Substitutions in a nanobody against a CobQ/CobB/MinD/ParA domain protein

The target was a CobQ/CobB/MinD/ParA nucleotide binding domain-containing protein from Actinomycetota.

Target sequence: MFLCWSAKGGSGTTVVAASLALVLSHRRPTVLVDLAADAPAALGIAEPSGPGVVDWLASPTADAAALWRLATPATDTLQLLPRGQQTASTGLRWAELAAVLGEYDGTVVIDAGTGTPPSTLFEAATHRLLVTRPCYLALRRAVGCGVQPTGVVLVAEPGRALGARDVERALGAPVLAELPYDPAVARAVDAGLLATRLPRSLAHQIGQQVLRDAA

Starting nanobody, numbered sequentially like the target: EVQLVESGGGLVQPGGSLTLSCAASGFAFGNYAMAWYRQAPGKKRELVAGIFFYGATEYADSVKGRFTISRDNAKNSVYLQMNSLRAEDTAVYYCAAGRSTRTLGIDDMDYWGQGTLVTVSS

This is the structural model for those sequences.
């Protein structure tokens, strides 16, 4: 189970999570769990109406099958569990979500968006990927979260002097990938074409850098 | 090219057992709901059993407790274990695949196999 989050908005979490899910989906059945609500737009699919994952989390009696019925095809190889409409922030069944996702016979990628993920979800993930830009404000926020990633995905920012070693030292975790600034990626996301036009450079970097031990 | 190839049909005595297999190719099998339908002469094609991509199963009332559907994503295969067979189970059995996460209607199925004949006769 891959969990992607960032400490600061605009760090590229949804792009990284969706791209990771797309690459993984060509290897095994894959589900993208969208807690940030941005994946439908990035993938170019219609915004699912009705309940989503957070609505299930807020429901005291919904079973595992009720969660899976919320899934919608994003591509031929990728299923999406959309966020839904619920805005509750307390009383959520995070441990039960982690258990249900853990039983799925395939790969799960979670787009947790901005902010510290729930601890039970975080501890259940085998790959805890902090997505961050190499800037001091983002790193100070990431250190302040008080959680330990298993790896960092560094999204390059023009004109920044911080390197991967600075980031590793600050966070106490390896930088698994340095994704360069790529205008083709930004254009694909803005046009909702990530699923159909995943840029070759991004797909290569995800497969070679983030997933190198997934062979 | 999508293919669904059924096997394991044949002649069996009442009370006997058969295992049907369906080998799939040409699509992302693990992301599809898989189903077995059957059609007896002069009757409508009906759902026998289905299994969603997430492993949940549904059964026709007439086969509950006797038939078991399973899937093996590593082998791109779906199976129907049929026990305690009865004469009314005689039909052509079809493997089908669809993208629905909620329903297993005929209109939810994108791909169909050629069918395998099961005859239950003394």

All structures and binding changes were computed predictions, not laboratory measurements.

Judged against the starting nanobody, p.Gly30Trp in CDR1 conferred improved predicted binding. Glycine had only grazed target Pro29, whereas tryptophan lay against target Arg28, Pro29 and Thr77 and hydrogen-bonded to the Thr77 backbone. Its broad ring probably bridged surfaces that glycine could not reach. This variant became the baseline.

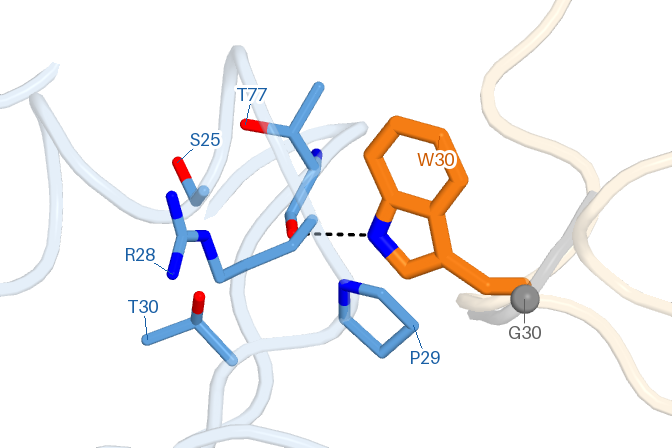
The p.Gly30Trp site near target Arg28, Pro29 and Thr77, with the old residue gray, the new orange and the target blue. In every panel, a dashed line is a polar contact in that particular model; the text goes by what most predictions agree on, which may be fewer bonds.

With p.Phe53Gln in CDR2 and p.Arg99Asn in CDR3 present, the binder's predicted hold loosened greatly. Phe53 had nestled among target Val31, Trp68, Ala71, Gln79 and Tyr104, while Arg99 had formed a salt bridge with target Asp76. The variant could not be placed reliably and was dropped, leaving each substitution's share unclear.

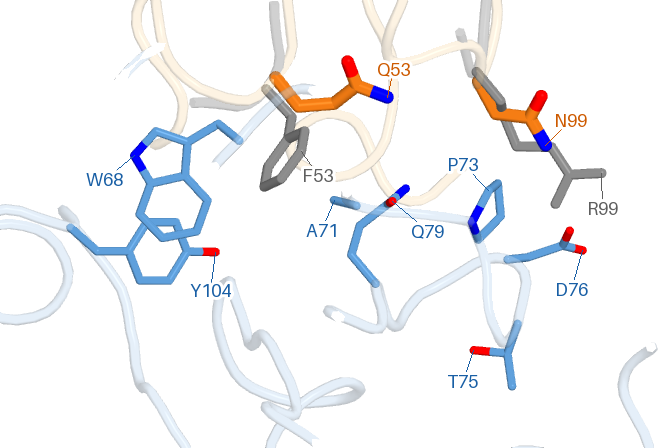
The p.Phe53Gln and p.Arg99Asn sites with target Trp68, Asp76 and Tyr104.

When p.Trp30Ser and, in CDR3, p.Arg102Ser were made, modelled binding was compromised. Ser30 retained only target Pro29 among tryptophan's partners, and Ser102 still touched target Arg69 but lacked arginine's hydrogen bond to its backbone. Either shortening could have mattered, and neither was kept.

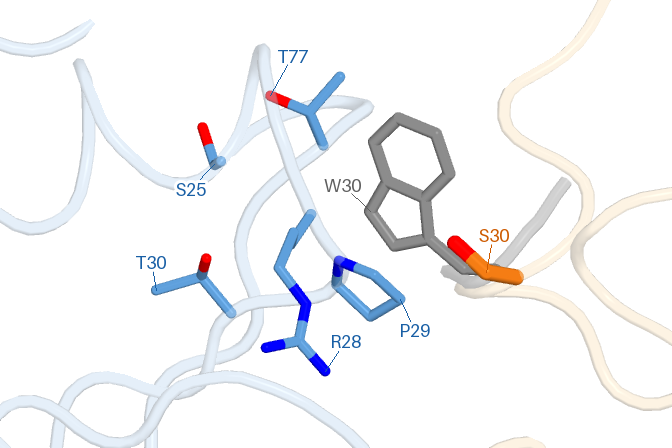
The p.Trp30Ser site with target Arg28, Pro29 and Thr77.

In the p.Arg99Asn variant, the predicted hold was essentially unchanged. Asparagine stayed against target Pro73 and exchanged the Asp76 salt bridge for a hydrogen bond to target Gln79. The bridge thus seemed replaceable, which pointed to p.Phe53Gln as the likelier cause of the loss in the second step. The baseline kept Arg99.

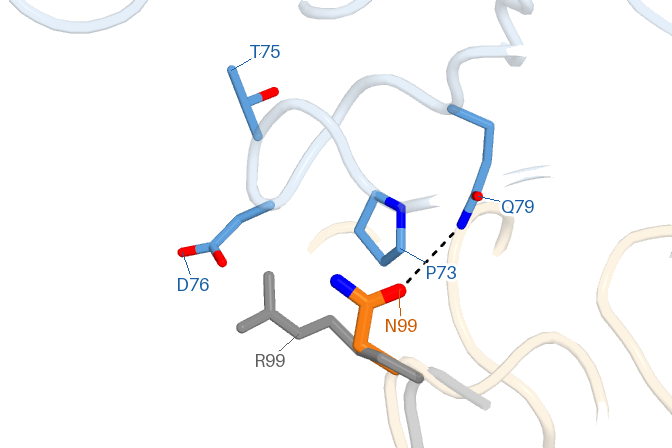
The p.Arg99Asn site with target Pro73, Asp76 and Gln79.

Against the baseline, p.Phe53Asn with p.Tyr54Lys conferred greatly diminished predicted binding. Both CDR2 rings had rested on target Trp68, and without them no dependable arrangement emerged. Polar side chains presumably suited this largely nonpolar patch poorly, and the pair was discarded.

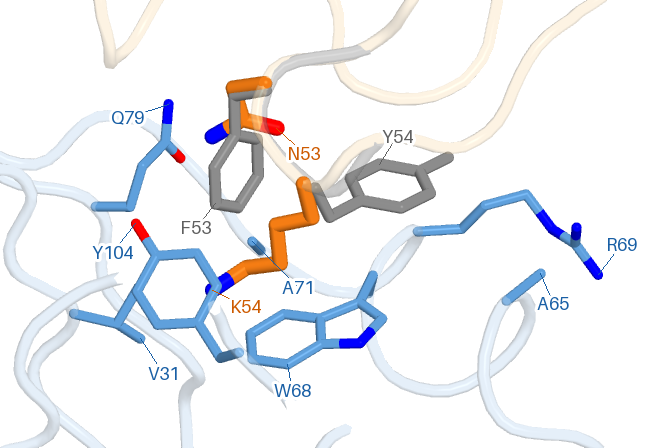
The p.Phe53Asn and p.Tyr54Lys variant laid onto the baseline pose, with target Trp68, Ala71 and Tyr104.

Once p.Ala28Gly in CDR1 and p.Tyr54Phe were present, the modelled hold tightened. Ala28 had touched target Thr77, whereas Gly28 hydrogen-bonded through its backbone to target Asp76. Phe54 kept tyrosine's contact with target Trp68 and added Ala65 and Arg69 on the same helix. A more flexible backbone or a less polar ring could have been responsible. Both substitutions entered the baseline.

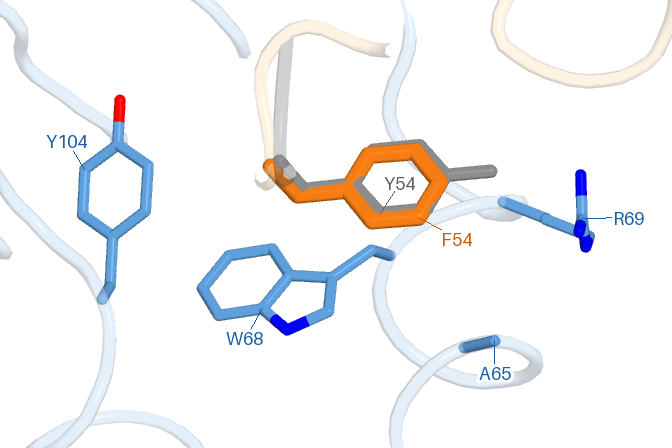
The p.Tyr54Phe site with target Ala65, Trp68 and Arg69.

Making p.Trp30Val compromised predicted binding. Valine touched target Pro29 and Asp105 but gave up Arg27, Arg28 and Thr77, including the backbone hydrogen bond. Hydrophobicity alone apparently could not replace the reach and hydrogen-bond donor of the indole, so Trp30 stayed.

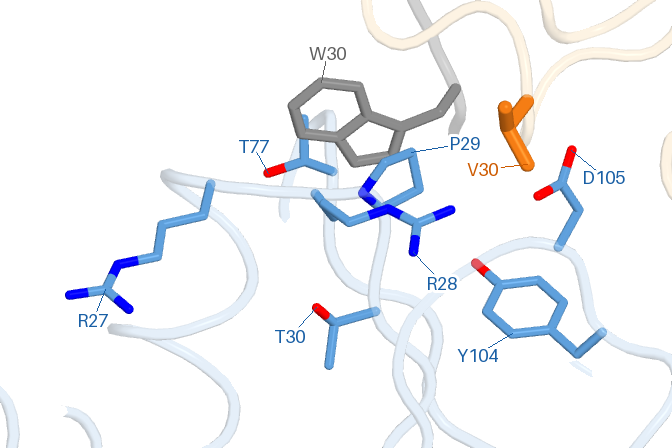
The p.Trp30Val site with target Arg28, Pro29, Thr77 and Asp105.

In the variant carrying p.Phe27Leu in CDR1 and p.Arg102Leu, the computed hold was much weaker. Binder position 27 remained at the margin of the interface, while Leu102 touched target Arg69 without bonding to its backbone. Binder Gly28 and Trp30 also lost contacts with target Asp76 and Thr77, respectively. The missing bond or a disturbed CDR1 may have contributed, and the baseline stood.

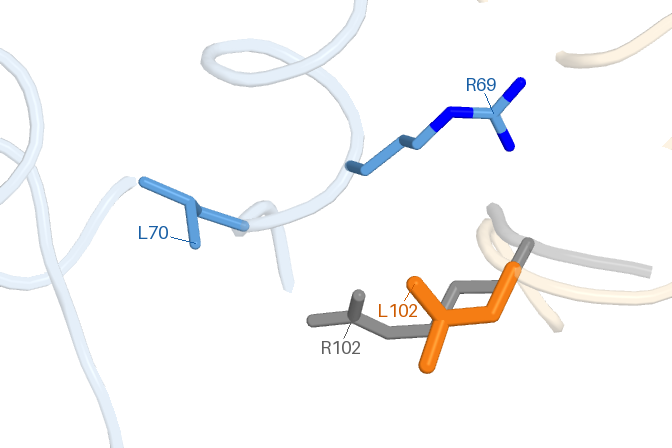
The p.Arg102Leu site with target Arg69 and Leu70.

Relative to the baseline, p.Gly28Arg conferred diminished predicted binding. Arginine leaned on target Thr77, but glycine's bond to target Asp76 disappeared, as did the bond from binder Trp30 to Thr77. A new salt bridge between binder Glu58 and target Arg69 did not compensate. The bulk probably displaced the loop, and glycine was retained.

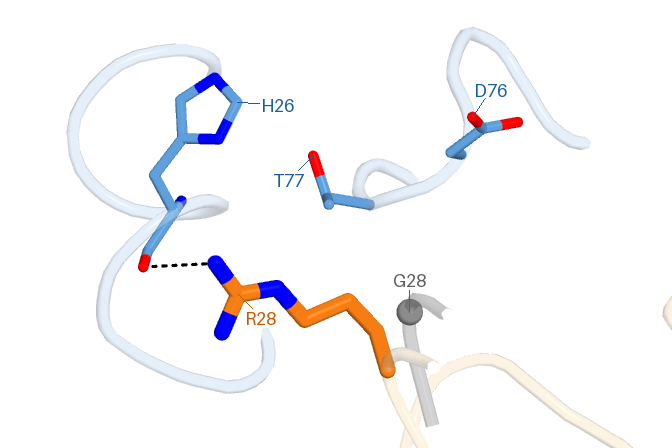
The p.Gly28Arg site with target His26, Asp76 and Thr77.

With p.Phe54Asp present, the predicted hold loosened sharply. Aspartate formed a salt bridge with target Arg69 and still met Trp68, but lost Ala65. Covering this helix with a ring seemed to be worth more than pairing with its charge, and Phe54 remained.

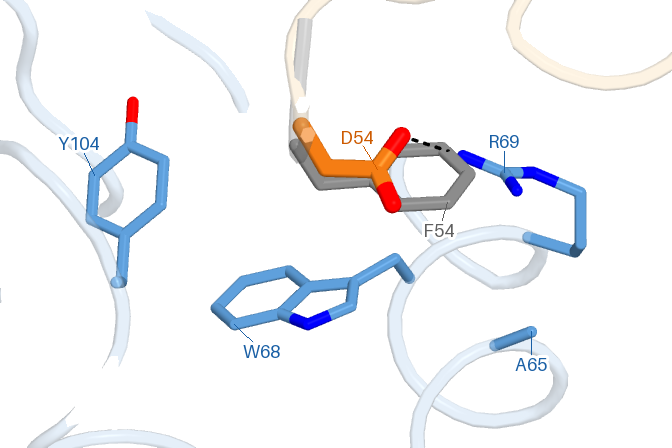
The p.Phe54Asp site with target Ala65, Trp68 and Arg69.

When p.Asn31Val in CDR1 and p.Phe52Asp in CDR2 were made, predicted binding was severely compromised. Asn31 had hydrogen-bonded to the backbone of target Thr75 and Asp76, which a valine side chain cannot do. Phe52 had no consistent target contact, though it might have supported its own loop. The variant's position was too uncertain to interpret, and it was set aside.

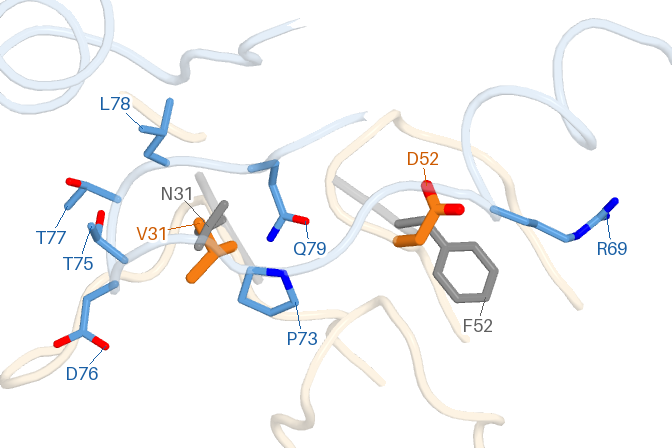
The p.Asn31Val and p.Phe52Asp sites with target Thr75, Asp76 and Gln79.

In the p.Asn31Leu variant, the modelled hold was weaker. Leucine lay along target residues Asp76 to Gln79 as asparagine had, but made none of its hydrogen bonds, and binder Gly28 lost its bond to Asp76. The target loop's exposed backbone appeared to need a polar partner, and Asn31 was kept.

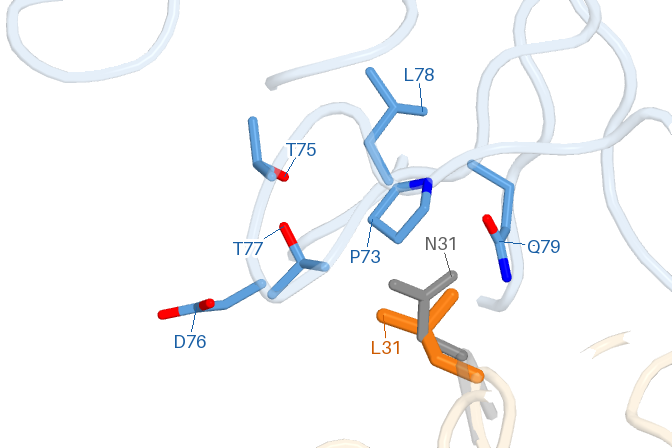
The p.Asn31Leu site with target Thr75, Asp76, Thr77 and Gln79.

Judged against the baseline, p.Phe53Asn alone conferred greatly diminished predicted binding. Without the ring against target Trp68, Ala71, Gln79 and Tyr104, the nanobody had no reliable placement. This step singled out Phe53 as a probable hydrophobic anchor, and it stayed.

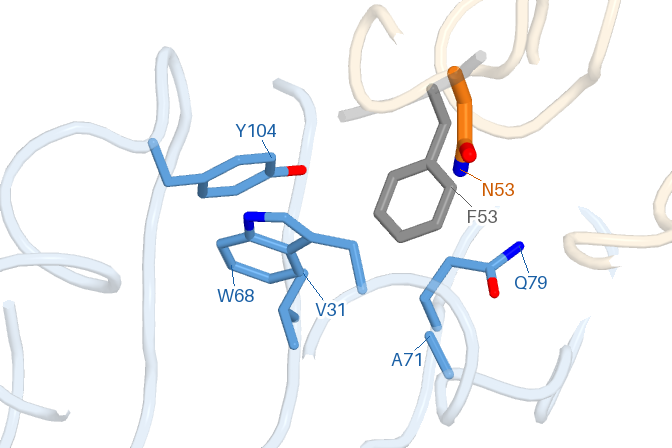
The p.Phe53Asn site with target Trp68, Ala71 and Tyr104.

With p.Thr101Asn present in CDR3, the computed hold tightened. Threonine had touched target Arg69 and bonded to its backbone. Asparagine instead hydrogen-bonded to the target's Ala71 backbone and to Gln79, while binder Phe53 regained an earlier contact with target Val31. The longer amide probably linked polar groups that threonine could not span. Asn101 joined the baseline.

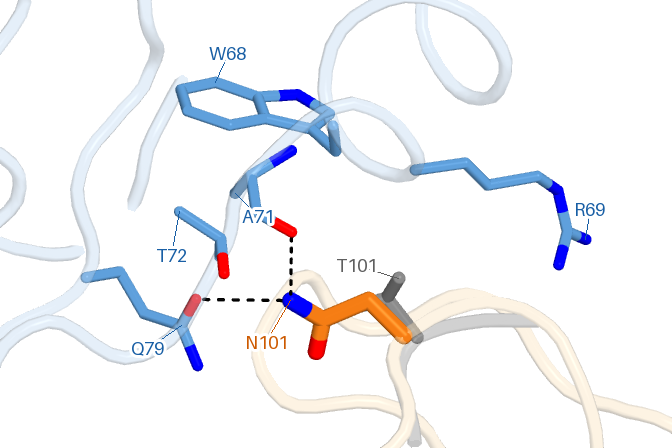
The p.Thr101Asn site with target Arg69, Ala71 and Gln79.

Making p.Gly28Ser and p.Tyr32Asp together severely compromised predicted binding. Both CDR1 positions lost their hydrogen bonds to target Asp76, and neighbouring Trp30 and Asn31 lost contacts too. The new carboxylate may have repelled Asp76, or serine may have reshaped the loop. Neither was carried forward.

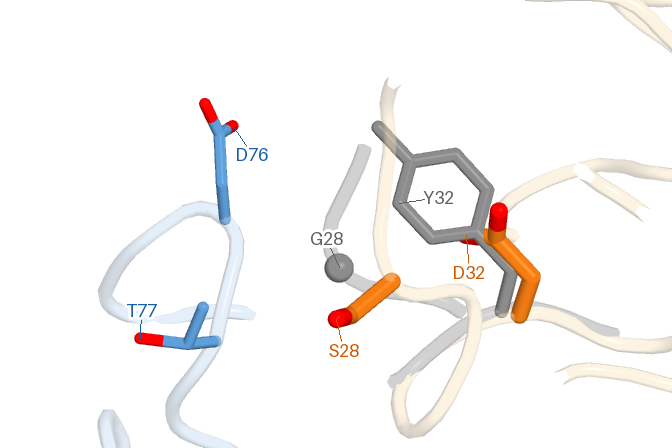
The p.Gly28Ser and p.Tyr32Asp sites with target Asp76 and Thr77.

In the p.Asn31Tyr variant, the predicted hold was much weaker. Tyrosine bonded to the backbone of target Arg28 and Thr77 instead of Thr75 and Asp76, while binder Gly28 and Trp30 lost their hydrogen bonds. The ring seemed too large for asparagine's niche and likely intruded on tryptophan's. The baseline was retained.

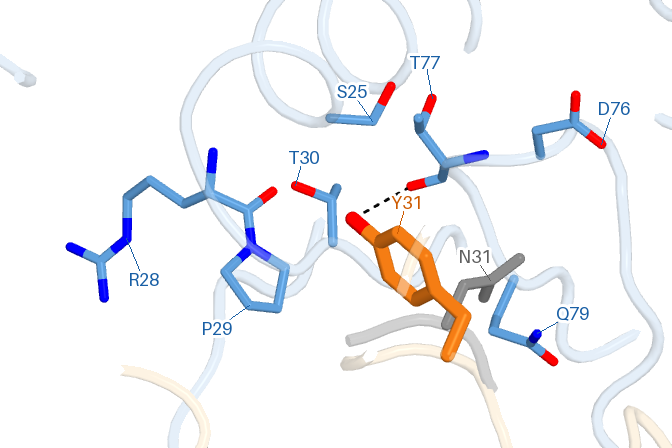
The p.Asn31Tyr site with target Arg28, Pro29, Asp76 and Thr77.

Compared with the baseline, p.Phe53Val conferred diminished predicted binding and was not adopted. Valine merely brushed target Gln79 and no longer reached Val31, Trp68, Ala71 or Tyr104. The loss was milder than with asparagine, suggesting that nonpolar character helped but that filling the site took a larger side chain.

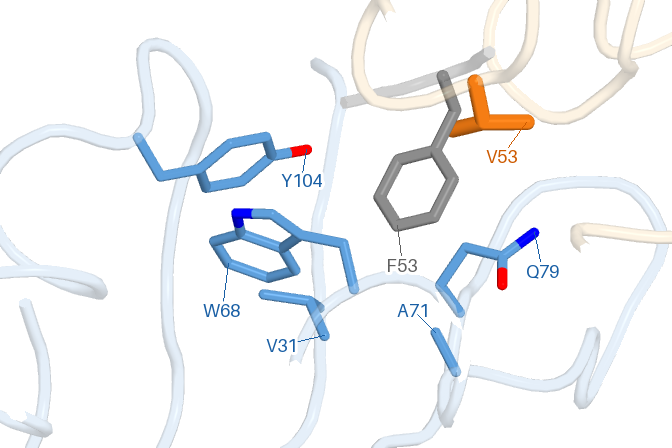
The p.Phe53Val site with target Val31, Trp68, Gln79 and Tyr104.

The best design combined p.Ala28Gly, p.Gly30Trp, p.Tyr54Phe and p.Thr101Asn. Its predicted binding was far better than that of the starting nanobody, with moderate confidence in the modelled interface.

Final sequence: EVQLVESGGGLVQPGGSLTLSCAASGFGFWNYAMAWYRQAPGKKRELVAGIFFFGATEYADSVKGRFTISRDNAKNSVYLQMNSLRAEDTAVYYCAAGRSNRTLGIDDMDYWGQGTLVTVSS

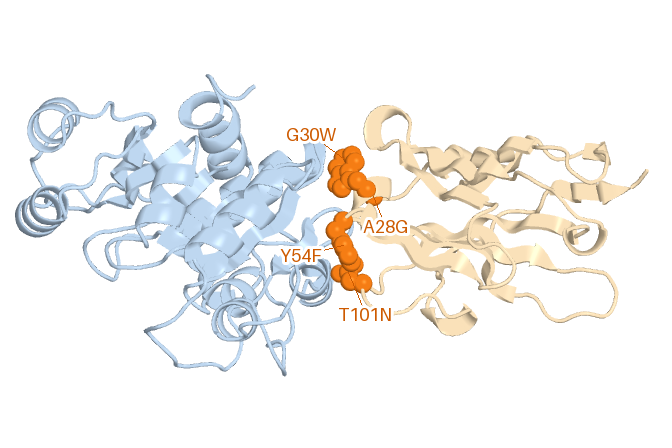
The whole final complex, with the target pale blue, the binder pale orange and the side chains that differ from the start as orange spheres.

The predictions favored aromatic side chains at three binder positions: Trp30 across target Arg28, Pro29 and Thr77, Phe53 in the patch around target Trp68 and Tyr104, and Phe54 on the adjoining helix surface. They also favored compact amides, with Asn31 meeting the backbone of target Thr75 and Asp76, and Asn101 linking target Ala71 and Gln79. Binder Gly28 was preferred to arginine beside target Asp76. Support for binder Tyr32 and Arg102 came only from paired substitutions, while Arg99 tolerated asparagine. The predictions disfavored shrinking the aromatic anchors, trading a CDR2 ring for a small polar or charged group even when a salt bridge resulted, and placing a nonpolar or bulky residue at binder position 31.